User: An arginine sits amid acidic and small hydrophobic side chains at this site on the LytR/CpsA/Psr regulator C-terminal domain-containing protein from Actinomycetes.

The target sequence is: MPRTSIPVTKLSDAGVVDPVEQNGDPVNQHALANTGKTVLRVRNAHATLARTLTLVTPVTVGGKAVADTVVSVPATSTRTFGDLSRALYGTNVPVDVETSGLKLVAFEP

The starting antibody Fv is: VH: QVQLVQSGAEVKKPGASVKVSCKAFGYFGSIPYMHWVRQAPGQGLEWVGWIDIKSGDTNYAQKFQGRVTMTRDTSISTAYMELSRLRSDDTAVYYCARMHIKFRYLDIWGQGTMVTVSS VL: DIQMTQSPSSVSASVGDRVTIACRASESIDDELNWYQQRPGKAPQLLIYAAVVLDSGVPSRFSGSGSGTDFTLTINSLQPEDFATYYCQQYEKEPLTFGGGTKLEIK

Structure prediction before any mutation:
């Protein structure tokens, strides 16, 4: 099953309308187009429990797998990811969500 | 691949304590949480609690609060569950189970430890 | 605490049959439900997470459906190795709670 794309909103000095959050898709999971400057904002809508977001690192370094970035997002909180180097994450980052309660927005400058 | 191996069966009298061990083979440090789940003979599954392998923090079901203590020893890749003031309705198979690092499910289970409490 | 009610408590079926097992939560758990299979004398094994996602290596004859409070596990074309007890388990809130189980007997 192909991953669900995370829409990426291009920022401008005119401002942009704040995009509607995308529900996490734990069935298909996600893909994020990555320029190396792409920003991913993740909000955990669960009231009491942390939920896990994973940035998958499919590349190898010296023939060795690079560990995925696994982040616990506390209840009712937001975590913003940047500095997604293309050397580690590539141009199309697989993003795994634990539940649909993780809400996703992406931007690029 | 992680494998969880538990200590052997125990027979205890009411009022005693039992400490069940769960040794991980493979990546103990890759386990975010170790859960404990019990199953009385012929009955369903009941969650006891978890321990965060990294921090040692614990969370117990209220039914067991004050009687259960979960610990771990990272140097020997082993988690422990101790249950005190045993009573006959504590008779059960006690399982340790790893929580998956990405998702909230128990993907690897120990073989179970039978704890029998009889007078 | 979220109570999980499974039905039926047991079912007898033949190889090749289609079996449906129901699980109801006492309050909404969205999609935060797991299904486990426990063969006699063995520890439980994960079948389905997030209500509908098959774990790796689980045969495609297993499927999950539902969201909110009402969930089902379906086994199409029942096989002899499917003789087991099946448990649903919610992870929306702690304490984690399991359904009472459904024992599947194959004849």
């Amino acid at each position: 099953m192909p991953r669900t794309s995370i829409p990426v909103t291009k920022l401008s000095d005119a401002g942009v309308v704040d995009p509607v959050e995308q529900n996490g898709d734990p069935v298909n999971q996600h893909a994020l187009a990555n320029t190396g400057k792409t920003v991913l904002r993740v909000r955990n809508a669960h009231a009491t429990l942390a939920r896990t977001l994973t940035l998958v690192t499919p590349v190898t370094v010296g023939g060795k797998a690079v560990a995925d970035t696994v982040v616990s997002v506390p209840a009712t909180s937001t975590r913003t990811f940047g500095d997604l180097s293309r050397a580690l994450y590539g141009t199309n980052v697989p993003v795994d969500v634990e539940t649909s309660g993780l809400k996703l927005v992406a931007f690029e400058p | 691949q992680v494998q969880l191996v538990q200590s052997g069966a125990e027979v205890k009298k009411p009022g005693a304590s039992v400490k069940v061990s769960c040794k991980a083979f493979g990546y103990f440090g890759s386990i975010p949480y170790m859960h404990w789940v019990r199953q009385a003979p012929g009955q369903g599954l009941e969650w006891v609690g978890w321990i965060d392998i990294k921090s040692g923090d614990t969370n117990y079901a209220q039914k067991f609060q004050g009687r259960v203590t979960m610990t771990r020893d990272t140097s020997i890749s082993t988690a422990y569950m101790e249950l005190s003031r045993l009573r006959s309705d504590d008779t059960a198979v006690y399982y340790c189970a790893r929580m998956h690092i990405k998702f909230r499910y128990l993907d690897i289970w120990g073989q179970g430890t039978m704890v029998t409490v009889s007078s | 605490d979220i109570q999980m009610t499974q039905s039926p408590s047991s079912v007898s079926a033949s190889v090749g049959d289609r079996v449906t097992i129901a699980c109801r939560a006492s309050e909404s758990i969205d999609d935060e439900l797991n299904w486990y299979q426990q063969r006699p004398g063995k520890a439980p094994q994960l079948l389905i997470y997030a209500a509908v996602v098959l774990d790796s290596g689980v045969p495609s004859r297993f499927s999950g459906s539902g969201s909110g409070t009402d969930f089902t596990l379906t086994i199409n074309s029942l096989q002899p190795e499917d003789f087991a007890t099946y448990y649903c388990q919610q992870y929306e809130k702690e304490p984690l709670t399991f359904g009472g189980g459904t024992k599947l007997e194959i004849k």

How do they meet?

Model: That arginine, target Arg51, forms a salt bridge with light-chain Glu32. Heavy-chain Lys102 pairs with target Asp68 and Asp96, and heavy-chain Arg104 with target Glu98, while light-chain CDR-L2 rests against target Pro26 and Val27. Numbering is sequential along each chain, not by an antibody scheme. All structures and shifts in binding here are computed, not measured.

User: After heavy-chain R104E and light-chain E32Q/E94W, how well does this antibody bind?

Model: Probably far less well, with no reliable placement on the target. The salt bridges to target Glu98 and Arg51 both lose their partners, a plausible cause, though this trial cannot separate the changes.

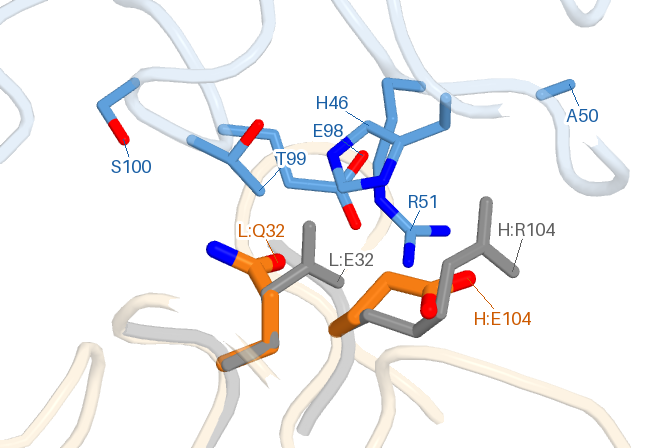
Heavy-chain R104E and light-chain E32Q are overlaid on the earlier pose, old side chains gray and new orange, with target residues including Arg51 and Glu98 blue. Each close-up shows one of several predicted models, with close polar atoms joined by dashes; only those that persist from model to model count as bonds in the text.

User: Does heavy-chain K102N with light-chain V53F outperform the current lead, still the starting design?

Model: No, it is predicted to underperform badly, and its pose is uncertain. Asparagine lacks lysine's charge for target Asp68 and Asp96, and phenylalanine may crowd target Val27, where valine fits.

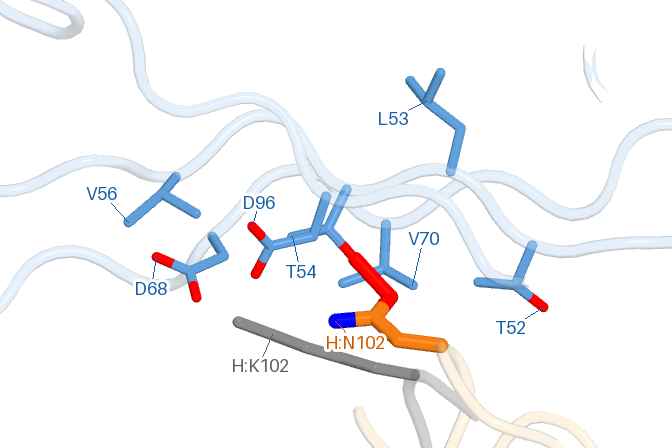
Heavy-chain K102N is shown with target Thr54, Asp68 and Asp96.

User: Would heavy-chain I101S with light-chain V53Y hurt binding?

Model: Yes, it's predicted to hurt greatly, leaving no dependable pose. The isoleucine only grazes target Thr52 and Val70, so another aromatic ring beside target Val27 is suspect, although serine may contribute.

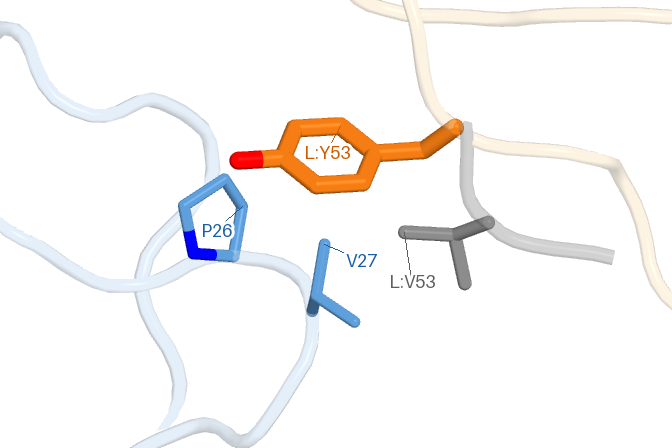
Light-chain V53Y is shown with target Pro26 and Val27.

User: Consider light-chain V52M/V53A/D55K. Does it raise, lower or preserve binding?

Model: It raises predicted binding, and this variant becomes the current lead. Light-chain positions 52 and 53 touch target Val27 before and after, while 55 has no lasting contact either way. Flexible methionine beside small alanine may fit that valine better, but no single change can take the credit.

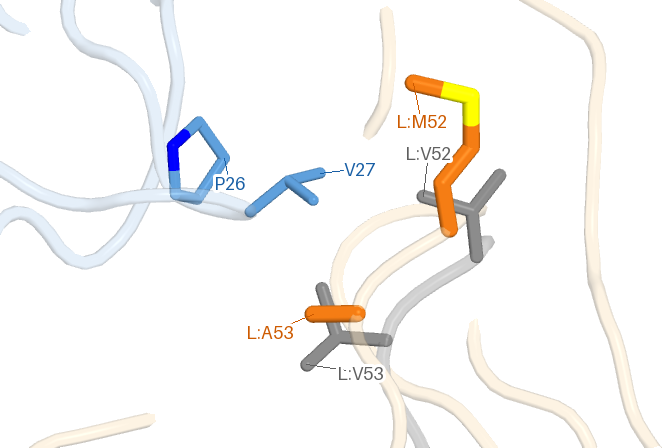
Light-chain V52M/V53A appears beside target Pro26 and Val27.

User: True or false: relative to the current lead, heavy-chain K102E/F103D with light-chain M52I would favor binding.

Model: False; it should strongly disfavor binding, and no clear pose emerges. In the current lead, the lysine pairs with target Asp68, the phenylalanine lies against target Asp96 and the methionine meets target Val27. That acidic patch probably repels the new carboxylates.

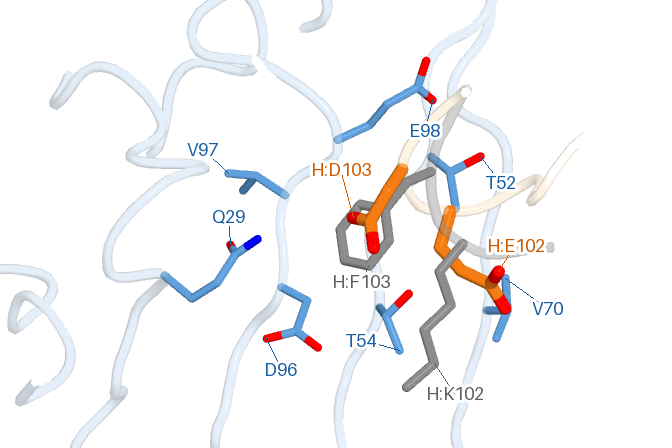
Heavy-chain K102E/F103D is overlaid on the earlier pose near target Thr54, Asp96 and Glu98.

User: After heavy-chain R104L and light-chain E32D/E92Y, how well does it bind?

Model: Probably much less well, with no trustworthy pose. Leucine cannot replace arginine's salt bridge to target Glu98. Aspartate shortens the reach toward target Arg51, and tyrosine may disturb hydrogen bonding to target His46.

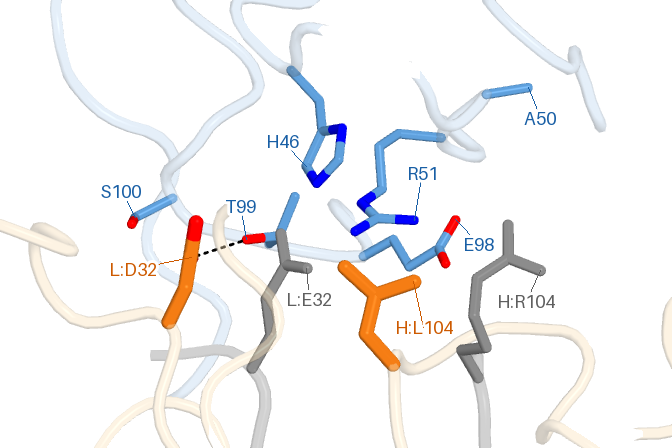
Heavy-chain R104L and light-chain E32D appear with target His46, Arg51 and Glu98.

User: Does heavy-chain M99Q with light-chain E94L outperform the current lead?

Model: Yes, by a wide predicted margin, so both changes carry forward. Light-chain Glu94 has no stable contact in the previous lead, whereas leucine nestles against target Leu49. This hydrophobic pairing is the likeliest explanation, though glutamine, which like methionine stays off the target, could act indirectly. The gain comes despite heavy-chain Arg104 losing its packing against target Glu98.

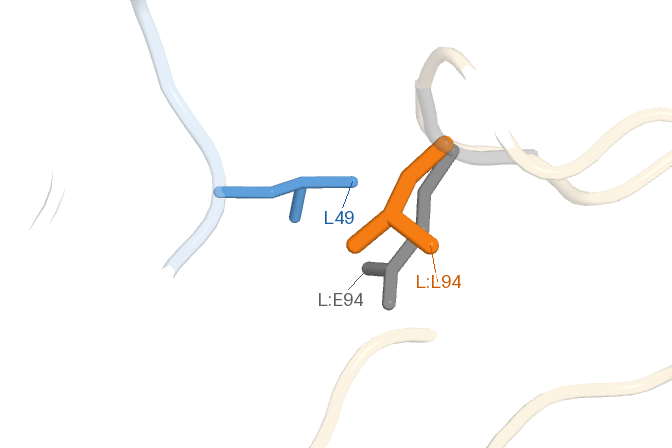
Light-chain E94L is shown with target Leu49.

User: Would heavy-chain F103R with light-chain E32D/Y91R hurt binding?

Model: Yes, it's predicted to hurt severely. Heavy-chain Arg103 trades phenylalanine's packing against target Glu98 for a salt bridge to target Asp96. Light-chain Arg91 pairs with Glu98, and light-chain Asp32 keeps the bridge to target Arg51. However, heavy-chain Lys102 loses Asp96, and heavy-chain Arg104 shifts its hydrogen bonding, so new polar contacts may simply displace old ones.

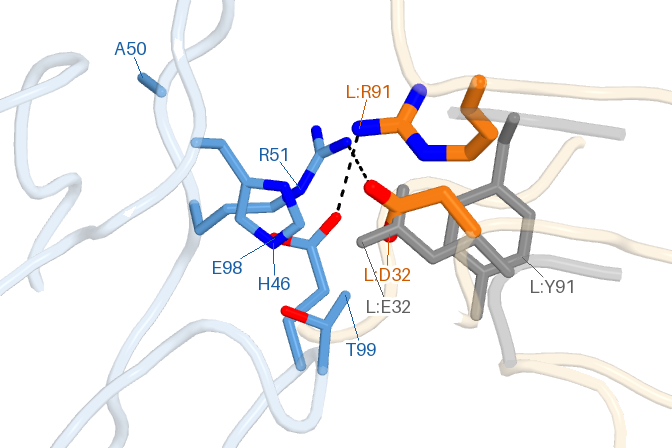
Light-chain E32D/Y91R appears with target His46, Arg51 and Glu98.

User: Consider heavy-chain K102I/F103R with light-chain A53V. Does it raise, lower or preserve binding?

Model: It sharply lowers predicted binding and leaves the pose unresolved. Isoleucine cannot form lysine's bridges to target Asp68 and Asp96, and an arginine next door apparently does not compensate. Valine also restores bulk beside target Val27.

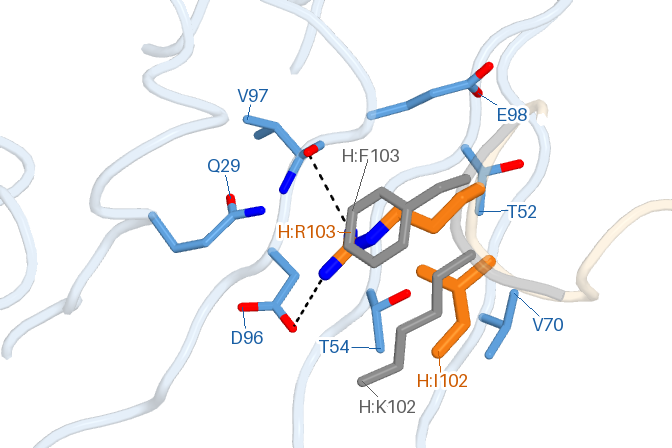
Heavy-chain K102I/F103R appears with target Thr54, Asp96 and Glu98.

User: True or false: light-chain A53W would favor binding.

Model: False; it should disfavor binding heavily, with no credible pose. Alanine sits against target Val27, and this lone change suggests there is no room for a large ring, consistent with the phenylalanine and tyrosine trials.

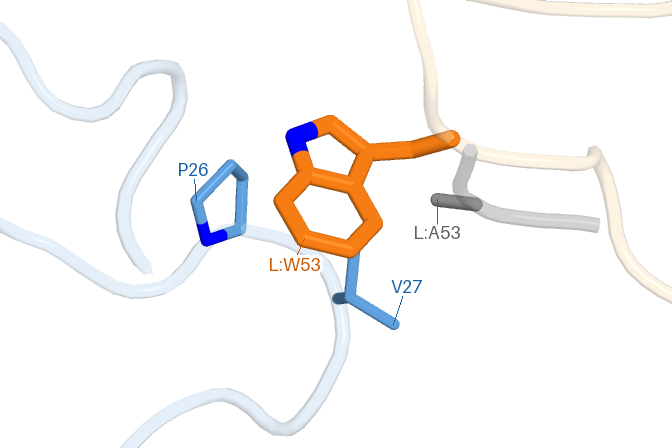
Light-chain A53W is shown with target Pro26 and Val27.

User: After light-chain A50I/L94F, how well does it bind?

Model: Probably far less well, and its placement is unclear. Alanine touches target Pro26 and leucine touches target Leu49. Both replacements are hydrophobic but larger, so either may overfill its space.

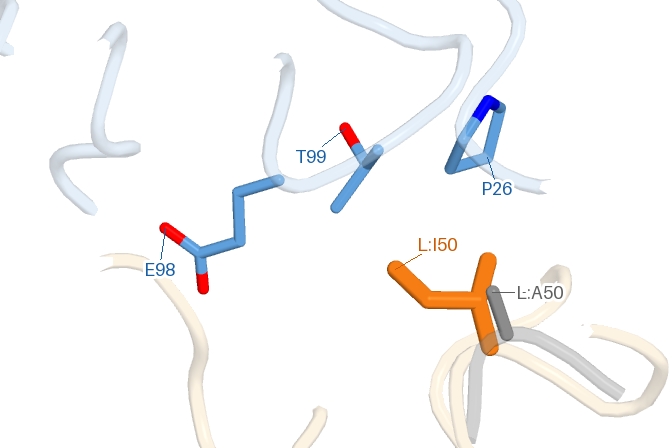
Light-chain A50I appears with target Pro26, Glu98 and Thr99.

User: Does light-chain Y91W outperform the current lead?

Model: No, it is expected to fall far short. Tyrosine's backbone hydrogen bond to target Arg51 disappears, and tryptophan only brushes that residue and target Leu49. Heavy-chain Phe103 also leaves target Glu98, suggesting the bigger ring unsettles neighboring loops.

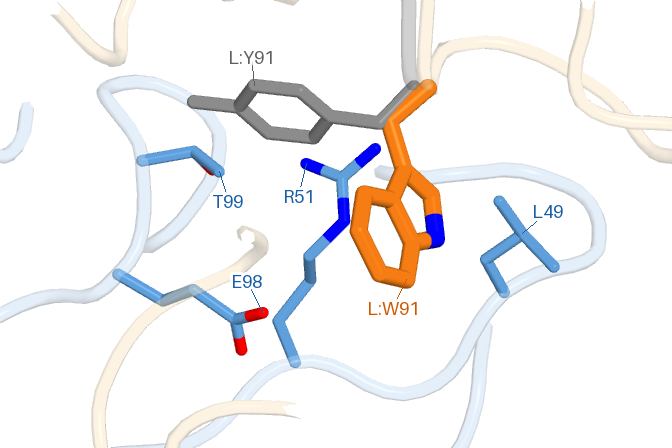
Light-chain Y91W is shown with target Leu49, Arg51 and Glu98.

User: Would heavy-chain F103L hurt binding?

Model: Yes, it's predicted to hurt a great deal. Leucine lies against target Glu98 just as phenylalanine does, and heavy-chain Arg104 gains packing there, so the contacts don't explain the loss.

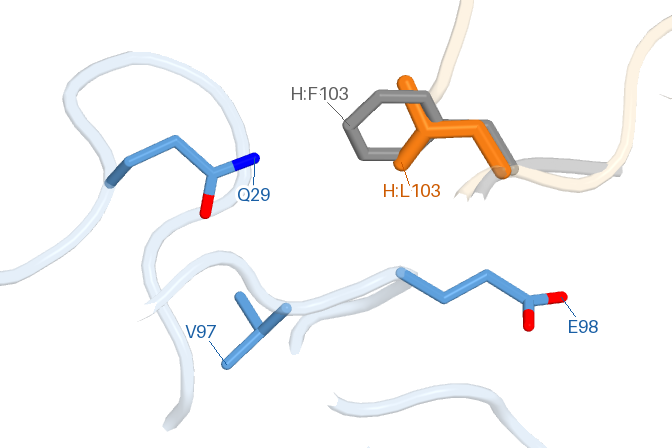
Heavy-chain F103L appears with target Gln29, Val97 and Glu98.

User: Consider heavy-chain I101L with light-chain E32A. Does it raise, lower or preserve binding?

Model: It roughly preserves predicted binding, so the current lead stays. Leucine keeps isoleucine's contact with target Val70. Alanine gives up target Thr99 and the salt bridge to target Arg51, but light-chain Glu92 takes over that bridge, which may cushion the loss.

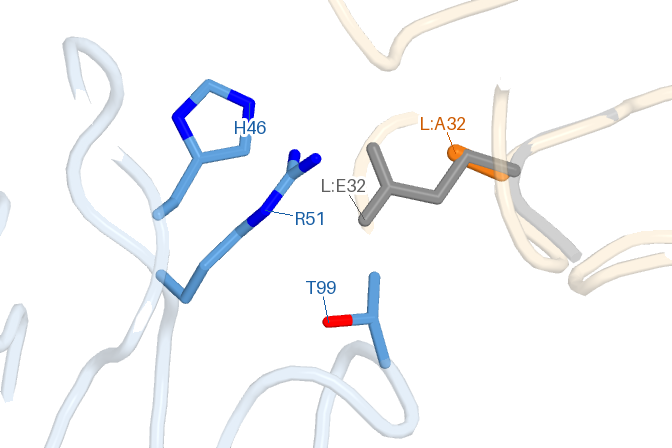
Light-chain E32A is shown with target His46, Arg51 and Thr99.

User: True or false: heavy-chain F103H/R104N with light-chain D31N would favor binding.

Model: False; binding should be much weaker, with no settled pose. Target Glu98 loses its arginine partner and faces a more polar ring, while the light-chain change may alter a hydrogen bond to target Ser100. Each trial replacing heavy-chain Arg104 so far fares badly, though none isolates it.

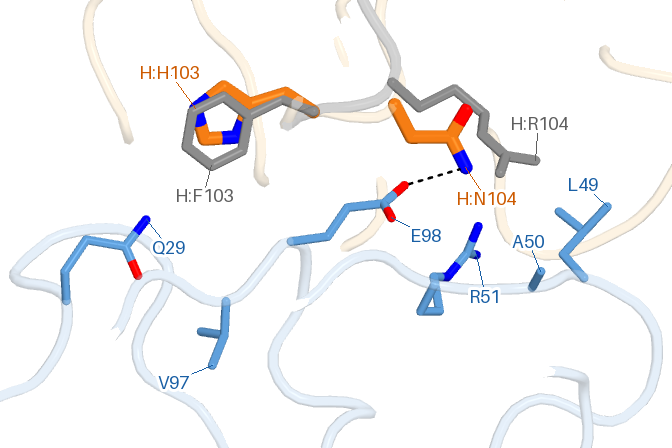
Heavy-chain F103H/R104N appears with target Ala50, Arg51 and Glu98.

User: After heavy-chain I101M and light-chain L94V, how well does it bind?

Model: Probably about as well as before, and neither change is kept. Methionine maintains the contact with target Val70. Valine scarcely reaches target Leu49, but heavy-chain Trp50 now meets that residue, perhaps making up for the shorter side chain.

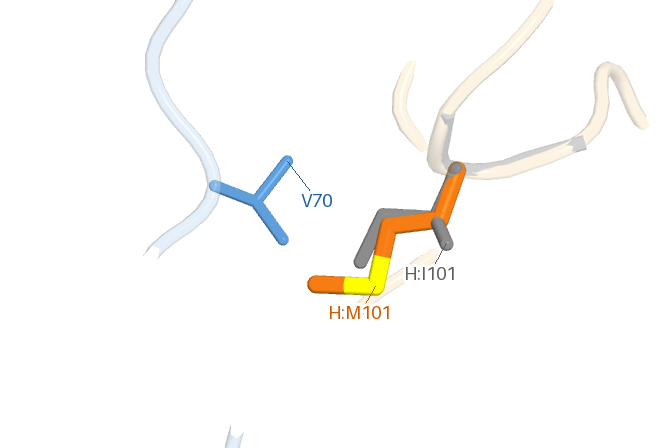
Heavy-chain I101M is shown with target Val70.

User: Does light-chain Y91R alone outperform the current lead?

Model: Yes, it is predicted to bind better and becomes the current lead. Arginine keeps the backbone hydrogen bond to target Arg51 and adds a salt bridge to target Glu98, plus a hydrogen bond to that residue's backbone. These apparently outweigh the like charge of Arg51 nearby. Heavy-chain Arg104 gains hydrogen bonds to target Thr52 and Ser72, and heavy-chain Phe103 moves from Glu98 to target Asp96.

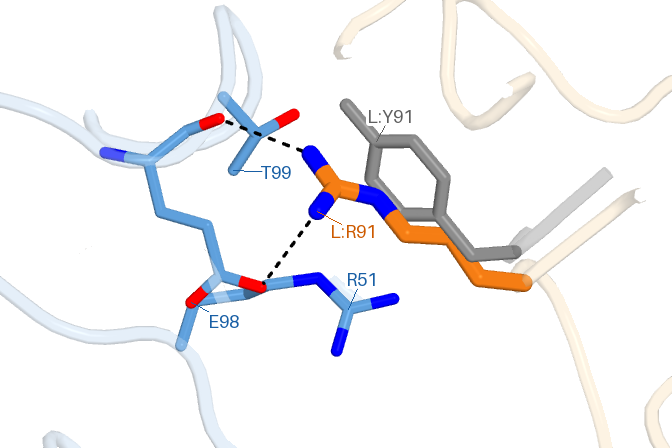
Light-chain Y91R appears with target Arg51, Glu98 and Thr99.

User: Would heavy-chain F103R hurt binding?

Model: Yes, a large loss is predicted. The ring's packing against target Asp96 and Val97 gives way to a salt bridge with Asp96, while heavy-chain Lys102 loses its own. The same exchange accompanies the earlier combination with light-chain E32D/Y91R and may explain that result too.

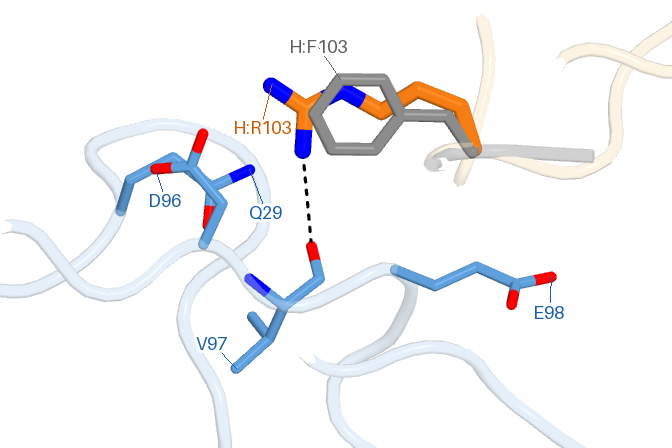
Heavy-chain F103R is shown with target Asp96, Val97 and Glu98.

User: Which design ranks best overall?

Model: The one carrying heavy-chain M99Q and light-chain V52M/V53A/D55K/Y91R/E94L. It is predicted to bind far better than the start, with a confidently modelled interface.

Its sequence is: VH: QVQLVQSGAEVKKPGASVKVSCKAFGYFGSIPYMHWVRQAPGQGLEWVGWIDIKSGDTNYAQKFQGRVTMTRDTSISTAYMELSRLRSDDTAVYYCARQHIKFRYLDIWGQGTMVTVSS VL: DIQMTQSPSSVSASVGDRVTIACRASESIDDELNWYQQRPGKAPQLLIYAAMALKSGVPSRFSGSGSGTDFTLTINSLQPEDFATYYCQQREKLPLTFGGGTKLEIK

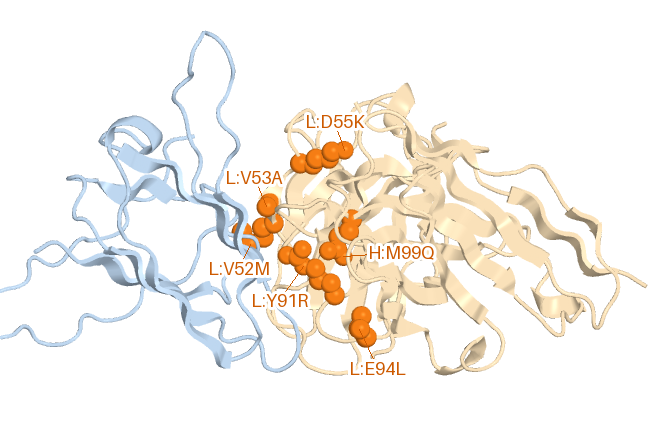
The final complex shows the target pale blue, the antibody pale orange and side chains differing from the start as orange spheres.

User: What does this target want from a binder?

Model: The predictions favor precisely placed positive charges: heavy-chain Lys102 for target Asp68 and Asp96, and heavy-chain Arg104 with light-chain Arg91 for target Glu98. Heavy-chain position 103 prefers phenylalanine over leucine or arginine, despite its acidic surroundings. Target Arg51 seems content with a glutamate at light-chain 32 or 92, and the latter also hydrogen-bonds to target His46.

They also favor hydrophobic groups sized to fit: light-chain Leu94 against target Leu49, and light-chain Ala50, Met52 and Ala53 along target Pro26 and Val27. Heavy-chain 101 appears to tolerate isoleucine, leucine or methionine. They argue against large rings at light-chain 53, tryptophan at light-chain 91, and neutralizing or reversing the positive charges of CDR-H3.